Reading the interface between a nanobody and a PepSY domain protein

The target is a PepSY domain-containing protein, or possibly one domain of it, from a Candidatus Bathyarchaeota archaeon. The site combines its N-terminal stretch, a helical face rich in aromatic and aliphatic side chains, and neighbouring strands.

Target sequence: MTRVIWGRYEQAYEAIHNAILSSITSAPEGKRITRIELEWNADKSLKTLKAFENDELLFTLNFAWNPDGTLKTISRTE

Starting nanobody: QVQLQESGGGLVQAGGSLRLSCAASGYLFFLLIIGWYRQAPGKEREFVAAIPFFGPTKYADSVKGRFTISRDNAKNTVYLQMNSLKPEDTAVYYCAAAKYLSSSPRYWGQGTQVTVSS

The two are predicted to dock like this:
């Protein structure tokens, strides 16, 4: 079966996927992530991912995007 | 493990519309690339449409302008809105998922039959 070809976007996507996954699986010491909230920009790109233990905010991932739709930065705040 | 379940198939007259749904579970849904593929009797399975976590959607040339793929991350569901259906759209439609754009889909649903009568 011929796969869909996305070009150079494919490697950036893999890096972003892995960075998000790594952050979600790394709760602060003594904490457990029980809830994730996503906030989207008007253009439907991801703005923030917030990880909670119940109602306690543990950390936020903040996403900045280049005009061409590629990821510029991911920053984690606790 | 990713589990996919299609629904919404059926019989429809040419020129009609149908909306397929693909419910996904087992992985962080919002990270998945979800696509639709179809296979008519005696033909190879062919790409229809795909929607990644972020970035552009893609469509096969044969359905562009008639079909629309969308996703609802809160419901872990991807939709295929099929308008202006033609008899040549008759096929089993499969939902498929991949973790990365660089790979072929690794996870497949059981398929749902779409039959377009003249």
């Amino acid at each position: 079966m011929t796969r869909v070809i996305w070009g150079r976007y494919e490697q950036a996507y893999e890096a972003i996927h892995n960075a998000i996954l790594s952050s979600i699986t790394s709760a602060p010491e003594g904490k457990r992530i029980t809830r994730i909230e996503l906030e989207w920009n008007a253009d439907k790109s991801l703005k923030t991912l917030k990880a909670f233990e119940n109602d306690e905010l543990l950390f936020t991932l903040n996403f900045a995007w280049n005009p061409d739709g590629t990821l510029k930065t991911i920053s984690r705040t606790e | 493990q990713v589990q996919l379940q299609e629904s919404g198939g059926g019989l429809v007259q040419a020129g009609g519309s149908l909306r397929l749904s693909c419910a996904a579970s087992g992985y962080l849904f919002f990270l998945l690339i979800i696509g639709w593929y179809r296979q008519a009797p005696g033909k190879e399975r062919e790409f229809v449409a795909a929607i990644p976590f972020f970035g552009p959607t893609k469509y096969a040339d044969s359905v562009k302008g008639r079909f629309t793929i969308s996703r609802d991350n809160a419901k872990n569901t991807v939709y295929l809105q099929m308008n202006s259906l033609k008899p040549e759209d008759t096929a089993v439609y499969y939902c498929a998922a991949a973790k990365y754009l660089s790979s072929s889909p690794r996870y497949w649903g059981q398929g749902t039959q779409v039959t377009v009568s003249s």

Numbering runs sequentially along each chain, rather than by an antibody scheme. All structures and outcomes here are computed, not measured. Each design makes substitutions in the best nanobody so far, the incumbent, and is compared with it.

Does P52L+L101I make the predicted association less stable? Pro52 in CDR2 touches target Trp6 and Tyr13, while Leu101 in CDR3 touches both plus Tyr9 and Glu10. No, association becomes more stable, and this design becomes the incumbent. Leu52 keeps both aromatic partners, while Ile101 trades target Tyr9 for Glu14 and adds a backbone hydrogen bond to Arg3. The new hydrophobic shapes may fit better, though neither substitution can be credited alone.

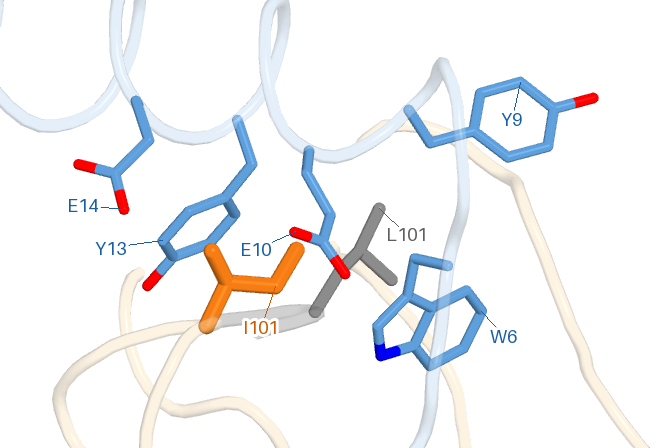
L101I beside target Trp6, Tyr9, Glu10, Tyr13 and Glu14, with the old side chain gray, the new one orange and the target blue. Only one of the repeated predictions is pictured each time, with dashes for its possible hydrogen bonds; the discussion ignores those that don't recur across predictions.

How does G55T+K99H alter predicted recognition of the target? Gly55 in CDR2 grazes target Trp40, and the backbone of Lys99 in CDR3 hydrogen-bonds to target Tyr13. Recognition worsens, so the incumbent stays. Both contacts persist, although binder Phe54 loses target Leu46. Replacing a flexible glycine might strain the loop, but the contacts do not settle the cause.

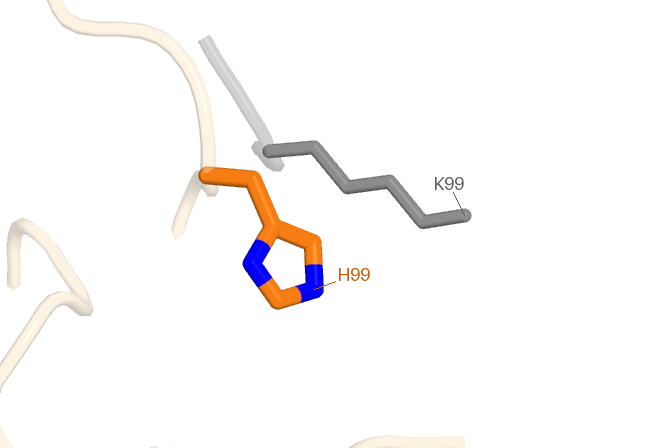
K99H, with no target residue close enough to draw.

Does Y27T+P105V leave predicted binding intact? Tyr27 in CDR1 hydrogen-bonds to target His17, and Pro105 in CDR3 rests against target Met1. Yes, it is essentially untouched, and the pair is not kept. Thr27 has no lasting contact, whereas Val105 packs against target Thr2 and hydrogen-bonds to it through the backbone. A loss and a gain may cancel.

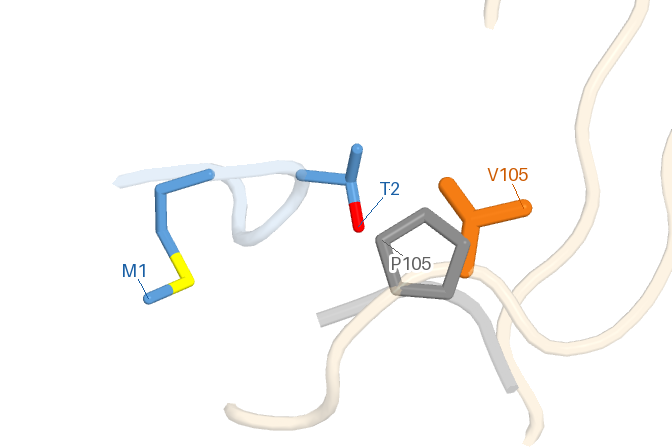
P105V beside target Met1 and Thr2.

Does A50Y destabilise the modelled complex? Ala50 in CDR2 sits against target Trp6. Yes, association becomes far less stable, and the design is dropped. No reliable binding arrangement emerges, probably because a tyrosine ring cannot fit where a methyl group meets the tryptophan.

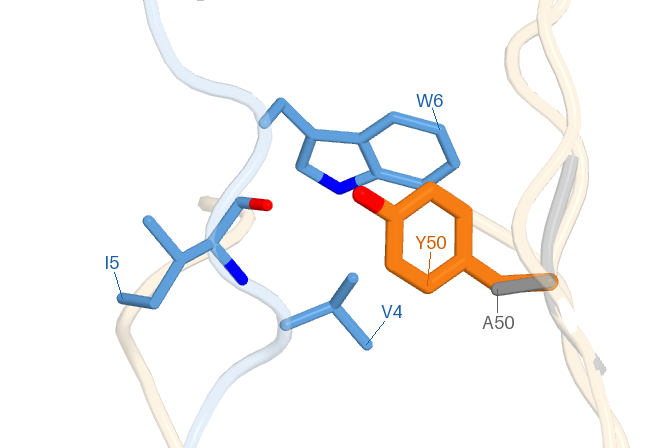
A50Y laid onto the earlier design's pose, beside target Val4, Ile5 and Trp6.

How does A98F change the way the binder is predicted to recognise the target? Ala98 in CDR3 has no consistent target contact. Recognition improves, and Phe98 joins the incumbent. Its ring reaches target Val4, plausibly covering hydrophobic surface that alanine leaves open. The gain comes despite binder Leu52 and Lys99 losing their contacts with target Tyr13.

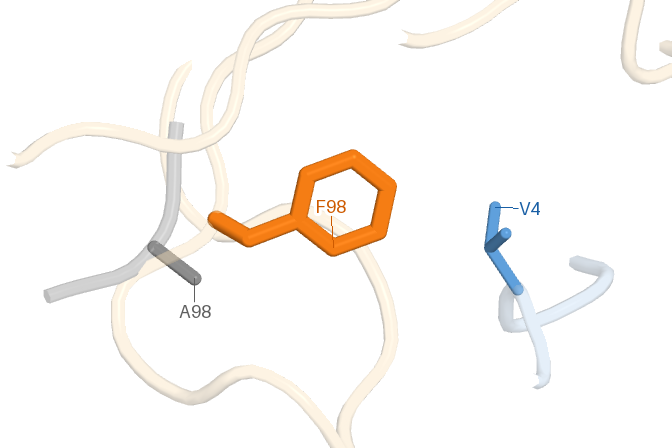
A98F beside target Val4.

Is predicted binding preserved with L52E? Leu52 now lies against target Trp6 and Tyr9. No, it is severely impaired, and leucine stays. The model cannot place this binder with confidence. Burying a charged carboxylate among aromatic rings is likely to cost hydration with little in return.

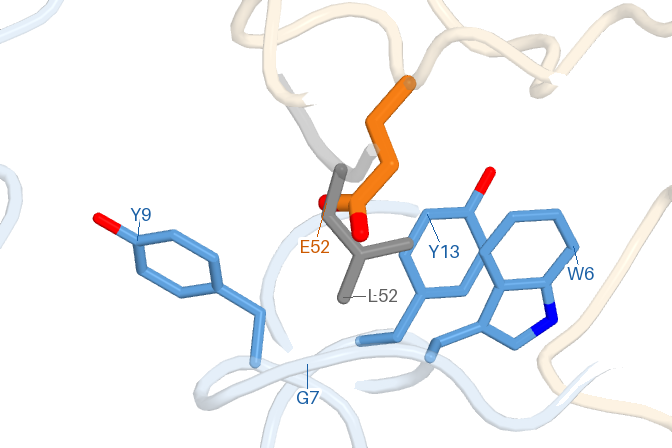
L52E beside target Trp6, Gly7, Tyr9 and Tyr13.

Does I101W+S104N make the computed association less stable? Ile101 contacts target Trp6, Glu10, Tyr13 and Glu14, while Ser104 in CDR3 only brushes target Met1 and Arg3. Yes, stability falls, and the incumbent stands. Trp101 holds no steady contact, and Asn104 merely skims target Met1. The indole may be too bulky for the space isoleucine fills, although the second substitution could contribute.

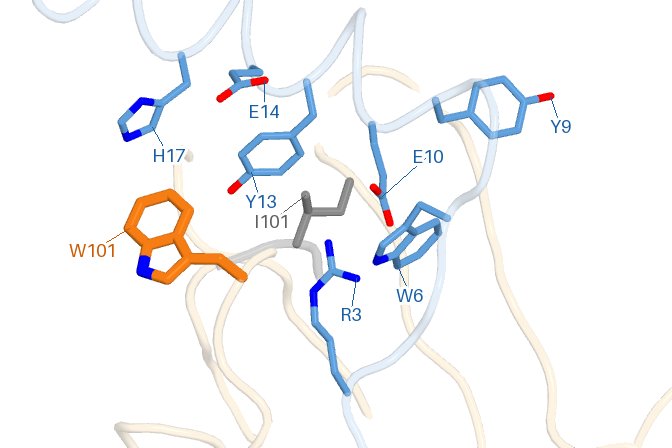
I101W beside target Arg3, Trp6, Tyr9, Glu10, Tyr13, Glu14 and His17.

How does A50L affect predicted recognition? Ala50 still meets target Trp6. Recognition worsens, and alanine is retained. Leu50 touches target Val4 as well as Trp6, but binder Ile33 loses that tryptophan and binder Tyr37 loses its hydrogen bond to the backbone of target Thr2. As with tyrosine, extra bulk seems to crowd this spot, even when it adds a contact.

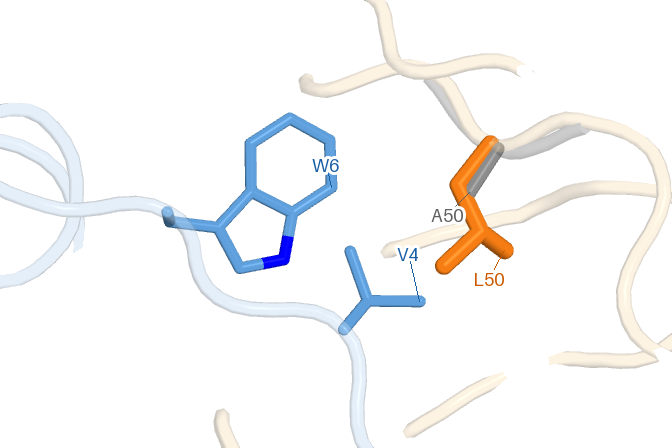
A50L beside target Val4 and Trp6.

Does L52A leave modelled binding intact? Leu52 packs against target Trp6 and Tyr9. No, it greatly impairs binding, and the design is set aside. No dependable complex is predicted. Alanine brings no charge, so the inference is that this position needs enough hydrocarbon, as in leucine or the original proline, to fill the space beside the rings.

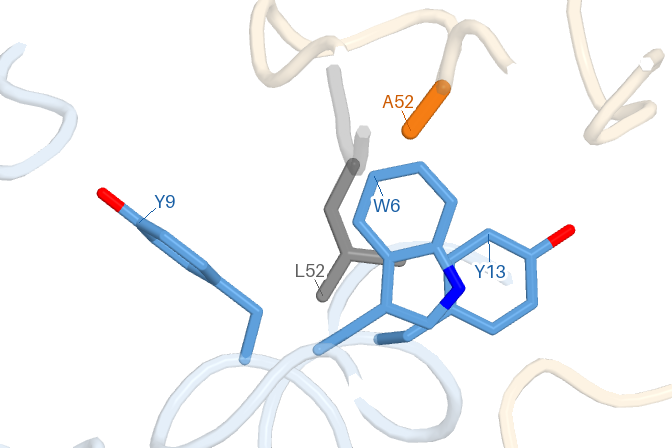
L52A beside target Trp6, Tyr9 and Tyr13.

Is the association predicted to be less stable with I33P? Ile33 in CDR1 touches target Trp6 and Tyr13. No, it becomes more stable, and Pro33 is carried forward. Proline keeps only target Tyr13, but binder Leu52 regains that ring and binder Asn73 reaches target Leu38. A compact, rigid residue may help neighbouring side chains settle into place.

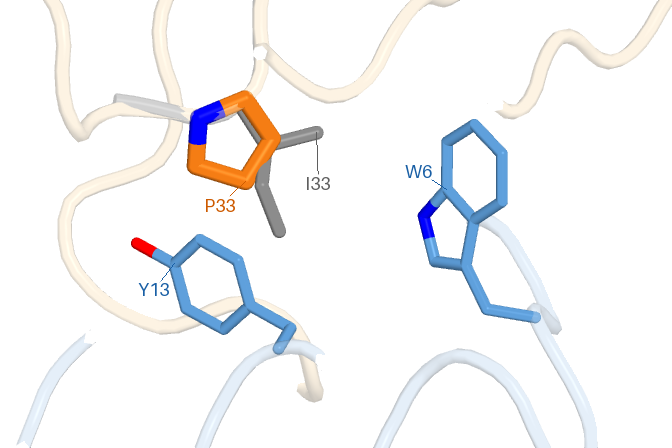
I33P beside target Trp6 and Tyr13.

How does P56A alter computed recognition? Pro56 in CDR2 leans on target Trp6 and Tyr9. Recognition worsens, so proline remains. Ala56 keeps only Tyr9, and binder Tyr27 and Lys58 lose hydrogen bonds to the backbone of target Ile33 and Ile5, respectively. The proline ring probably both supplies packing and steadies the loop.

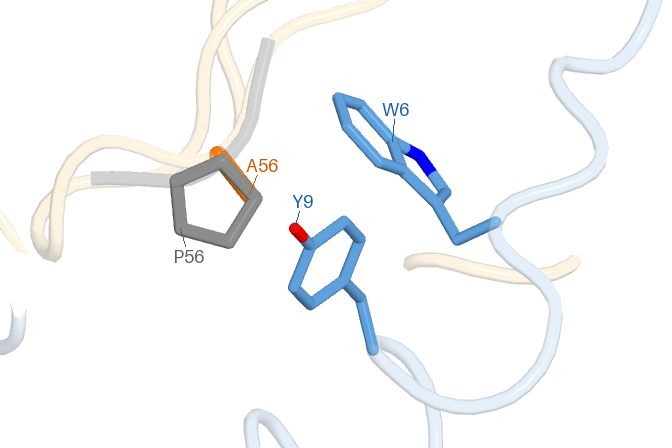
P56A beside target Trp6 and Tyr9.

Does predicted binding survive F54M+S103T? Phe54 in CDR2 nestles among target Ala12, Tyr13, Ile16, Leu46 and Trp65, while Ser103 in CDR3 scarcely reaches target Arg3. No, it is greatly impaired, and neither substitution is kept. Met54 retains only target Tyr13 and Ile16, and Thr103 remains peripheral. Poorer filling of the hydrophobic pocket is the likelier cause, though this pair cannot isolate it.

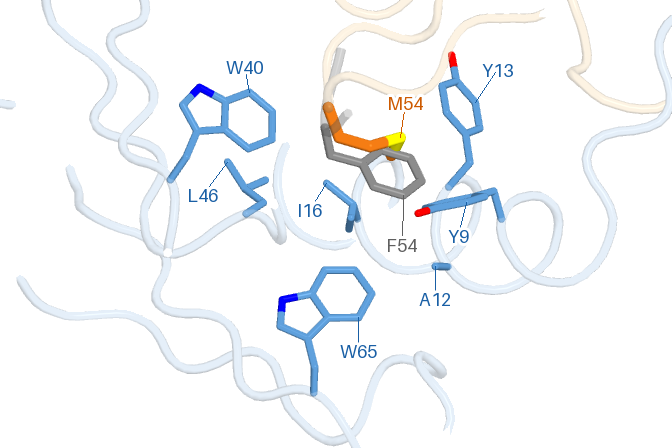
F54M beside target Tyr9, Ala12, Tyr13, Ile16, Trp40, Leu46 and Trp65.

Does F54I make the predicted complex less stable? Phe54 spans the same pocket, from the target's helix to its Leu46 and Trp65. Yes, stability drops, and the incumbent is unchanged. Ile54 keeps target Ala12, Tyr13 and Ile16 but misses both strand residues. Hydrophobicity alone appears insufficient without the reach and flat shape of the ring.

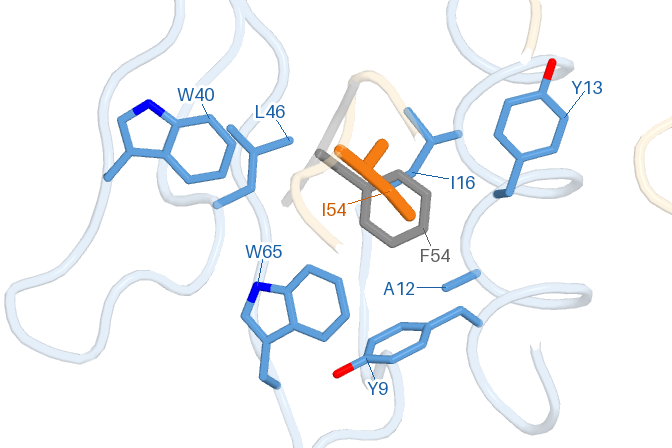
F54I beside target Tyr9, Ala12, Tyr13, Ile16, Trp40, Leu46 and Trp65.

How does L52S+S104P change modelled recognition? Leu52 now contacts target Trp6 and Tyr13, and Ser104 hydrogen-bonds to target Thr2. Recognition worsens sharply, and the design is discarded without yielding a convincing complex. A small polar serine probably leaves the aromatic surface poorly covered, consistent with L52A. Proline also lacks the hydroxyl of Ser104, so either substitution may matter.

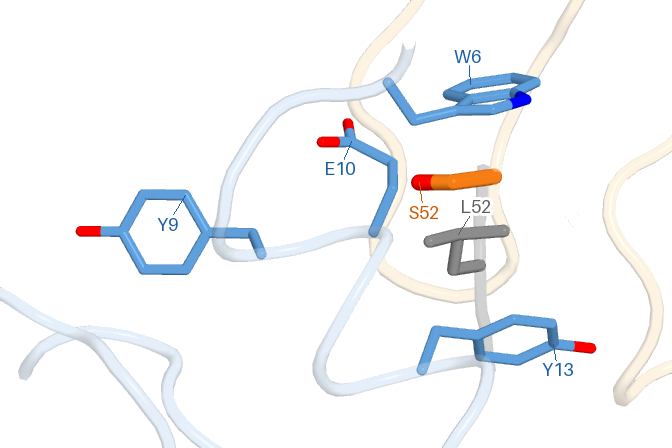
L52S beside target Trp6, Tyr9, Glu10 and Tyr13.

Does F54L+I101V leave predicted binding intact? Phe54 occupies its pocket, and Ile101 touches target Trp6, Glu10 and Tyr13. No, binding suffers greatly, and both incumbent residues stay. The binder's placement is too uncertain to read contacts from. Shrinking two hydrophobic side chains at once may loosen the fit on both sides of target Tyr13, but their shares are unknown.

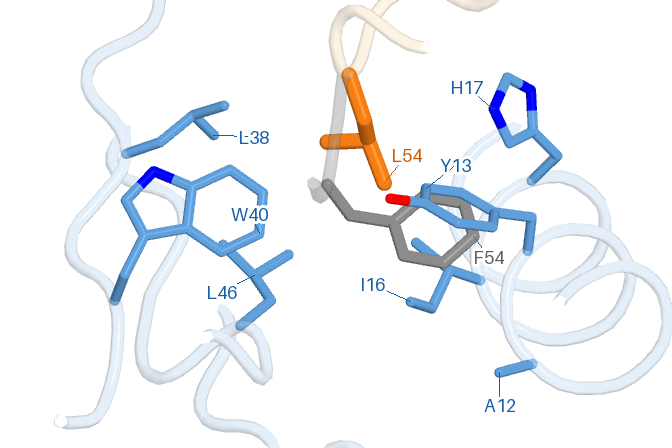
F54L beside target Ala12, Tyr13, Ile16, His17, Leu38, Trp40 and Leu46.

Does T57N+F98W destabilise the predicted association? Thr57 in CDR2 lightly touches target Trp6, and Phe98 packs against target Val4. Yes, association becomes much less stable, and the incumbent holds. No trustworthy arrangement is found. Tryptophan may overfill the space beside target Val4, or asparagine may disturb CDR2.

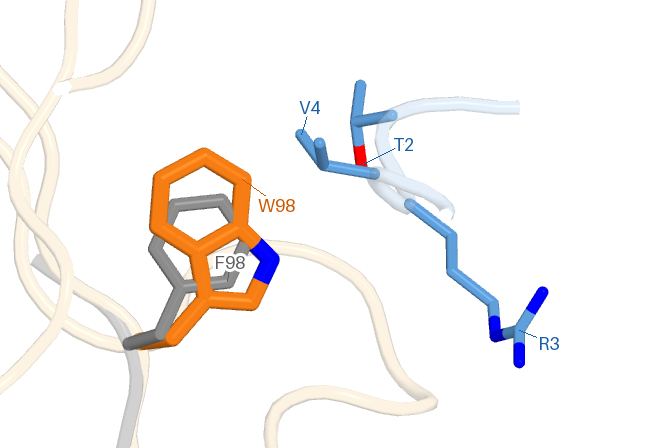
F98W laid onto the earlier design's pose, beside target Thr2, Arg3 and Val4.

The best design overall carries I33P+P52L+A98F+L101I. It is predicted to bind far better than the starting nanobody, with moderate confidence in the modelled interface.

Its sequence: QVQLQESGGGLVQAGGSLRLSCAASGYLFFLLPIGWYRQAPGKEREFVAAILFFGPTKYADSVKGRFTISRDNAKNTVYLQMNSLKPEDTAVYYCAAFKYISSSPRYWGQGTQVTVSS

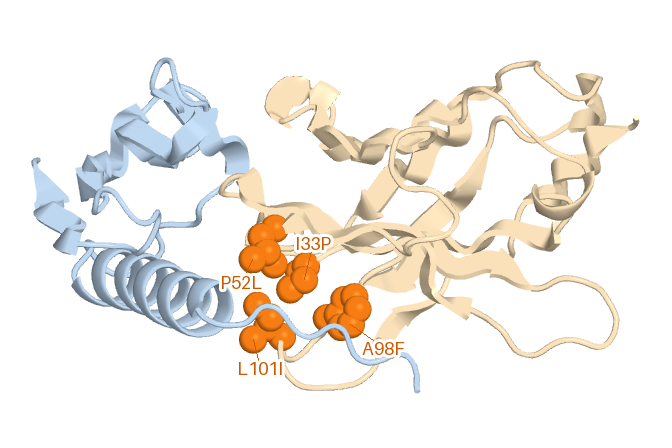
The whole final complex, with the target pale blue, the binder pale orange and side chains that differ from the start as orange spheres.

The predictions favor closely fitted hydrophobic side chains around target Trp6 and Tyr13. On the binder, that means leucine at 52, isoleucine at 101, prolines at 33 and 56, and a small alanine at 50. They favor phenylalanine at 54, reaching target Leu46 and Trp65, and at 98, covering target Val4. Binder Phe30, Leu31 and Phe53 extend the packing to target Ile20, while Tyr37, Lys58, Ser102 and Ser104 hydrogen-bond to the target's N-terminal stretch, although none of these is tested alone.

The predictions argue against bulk at binder position 50, charge or a very small side chain at 52, and loss of the ring at 54 or 56. Tryptophan at 98 or 101 also looks unpromising, though each appears only in a pair. Side chains matched to the available space fare better in these models than those that are simply larger or hydrophobic.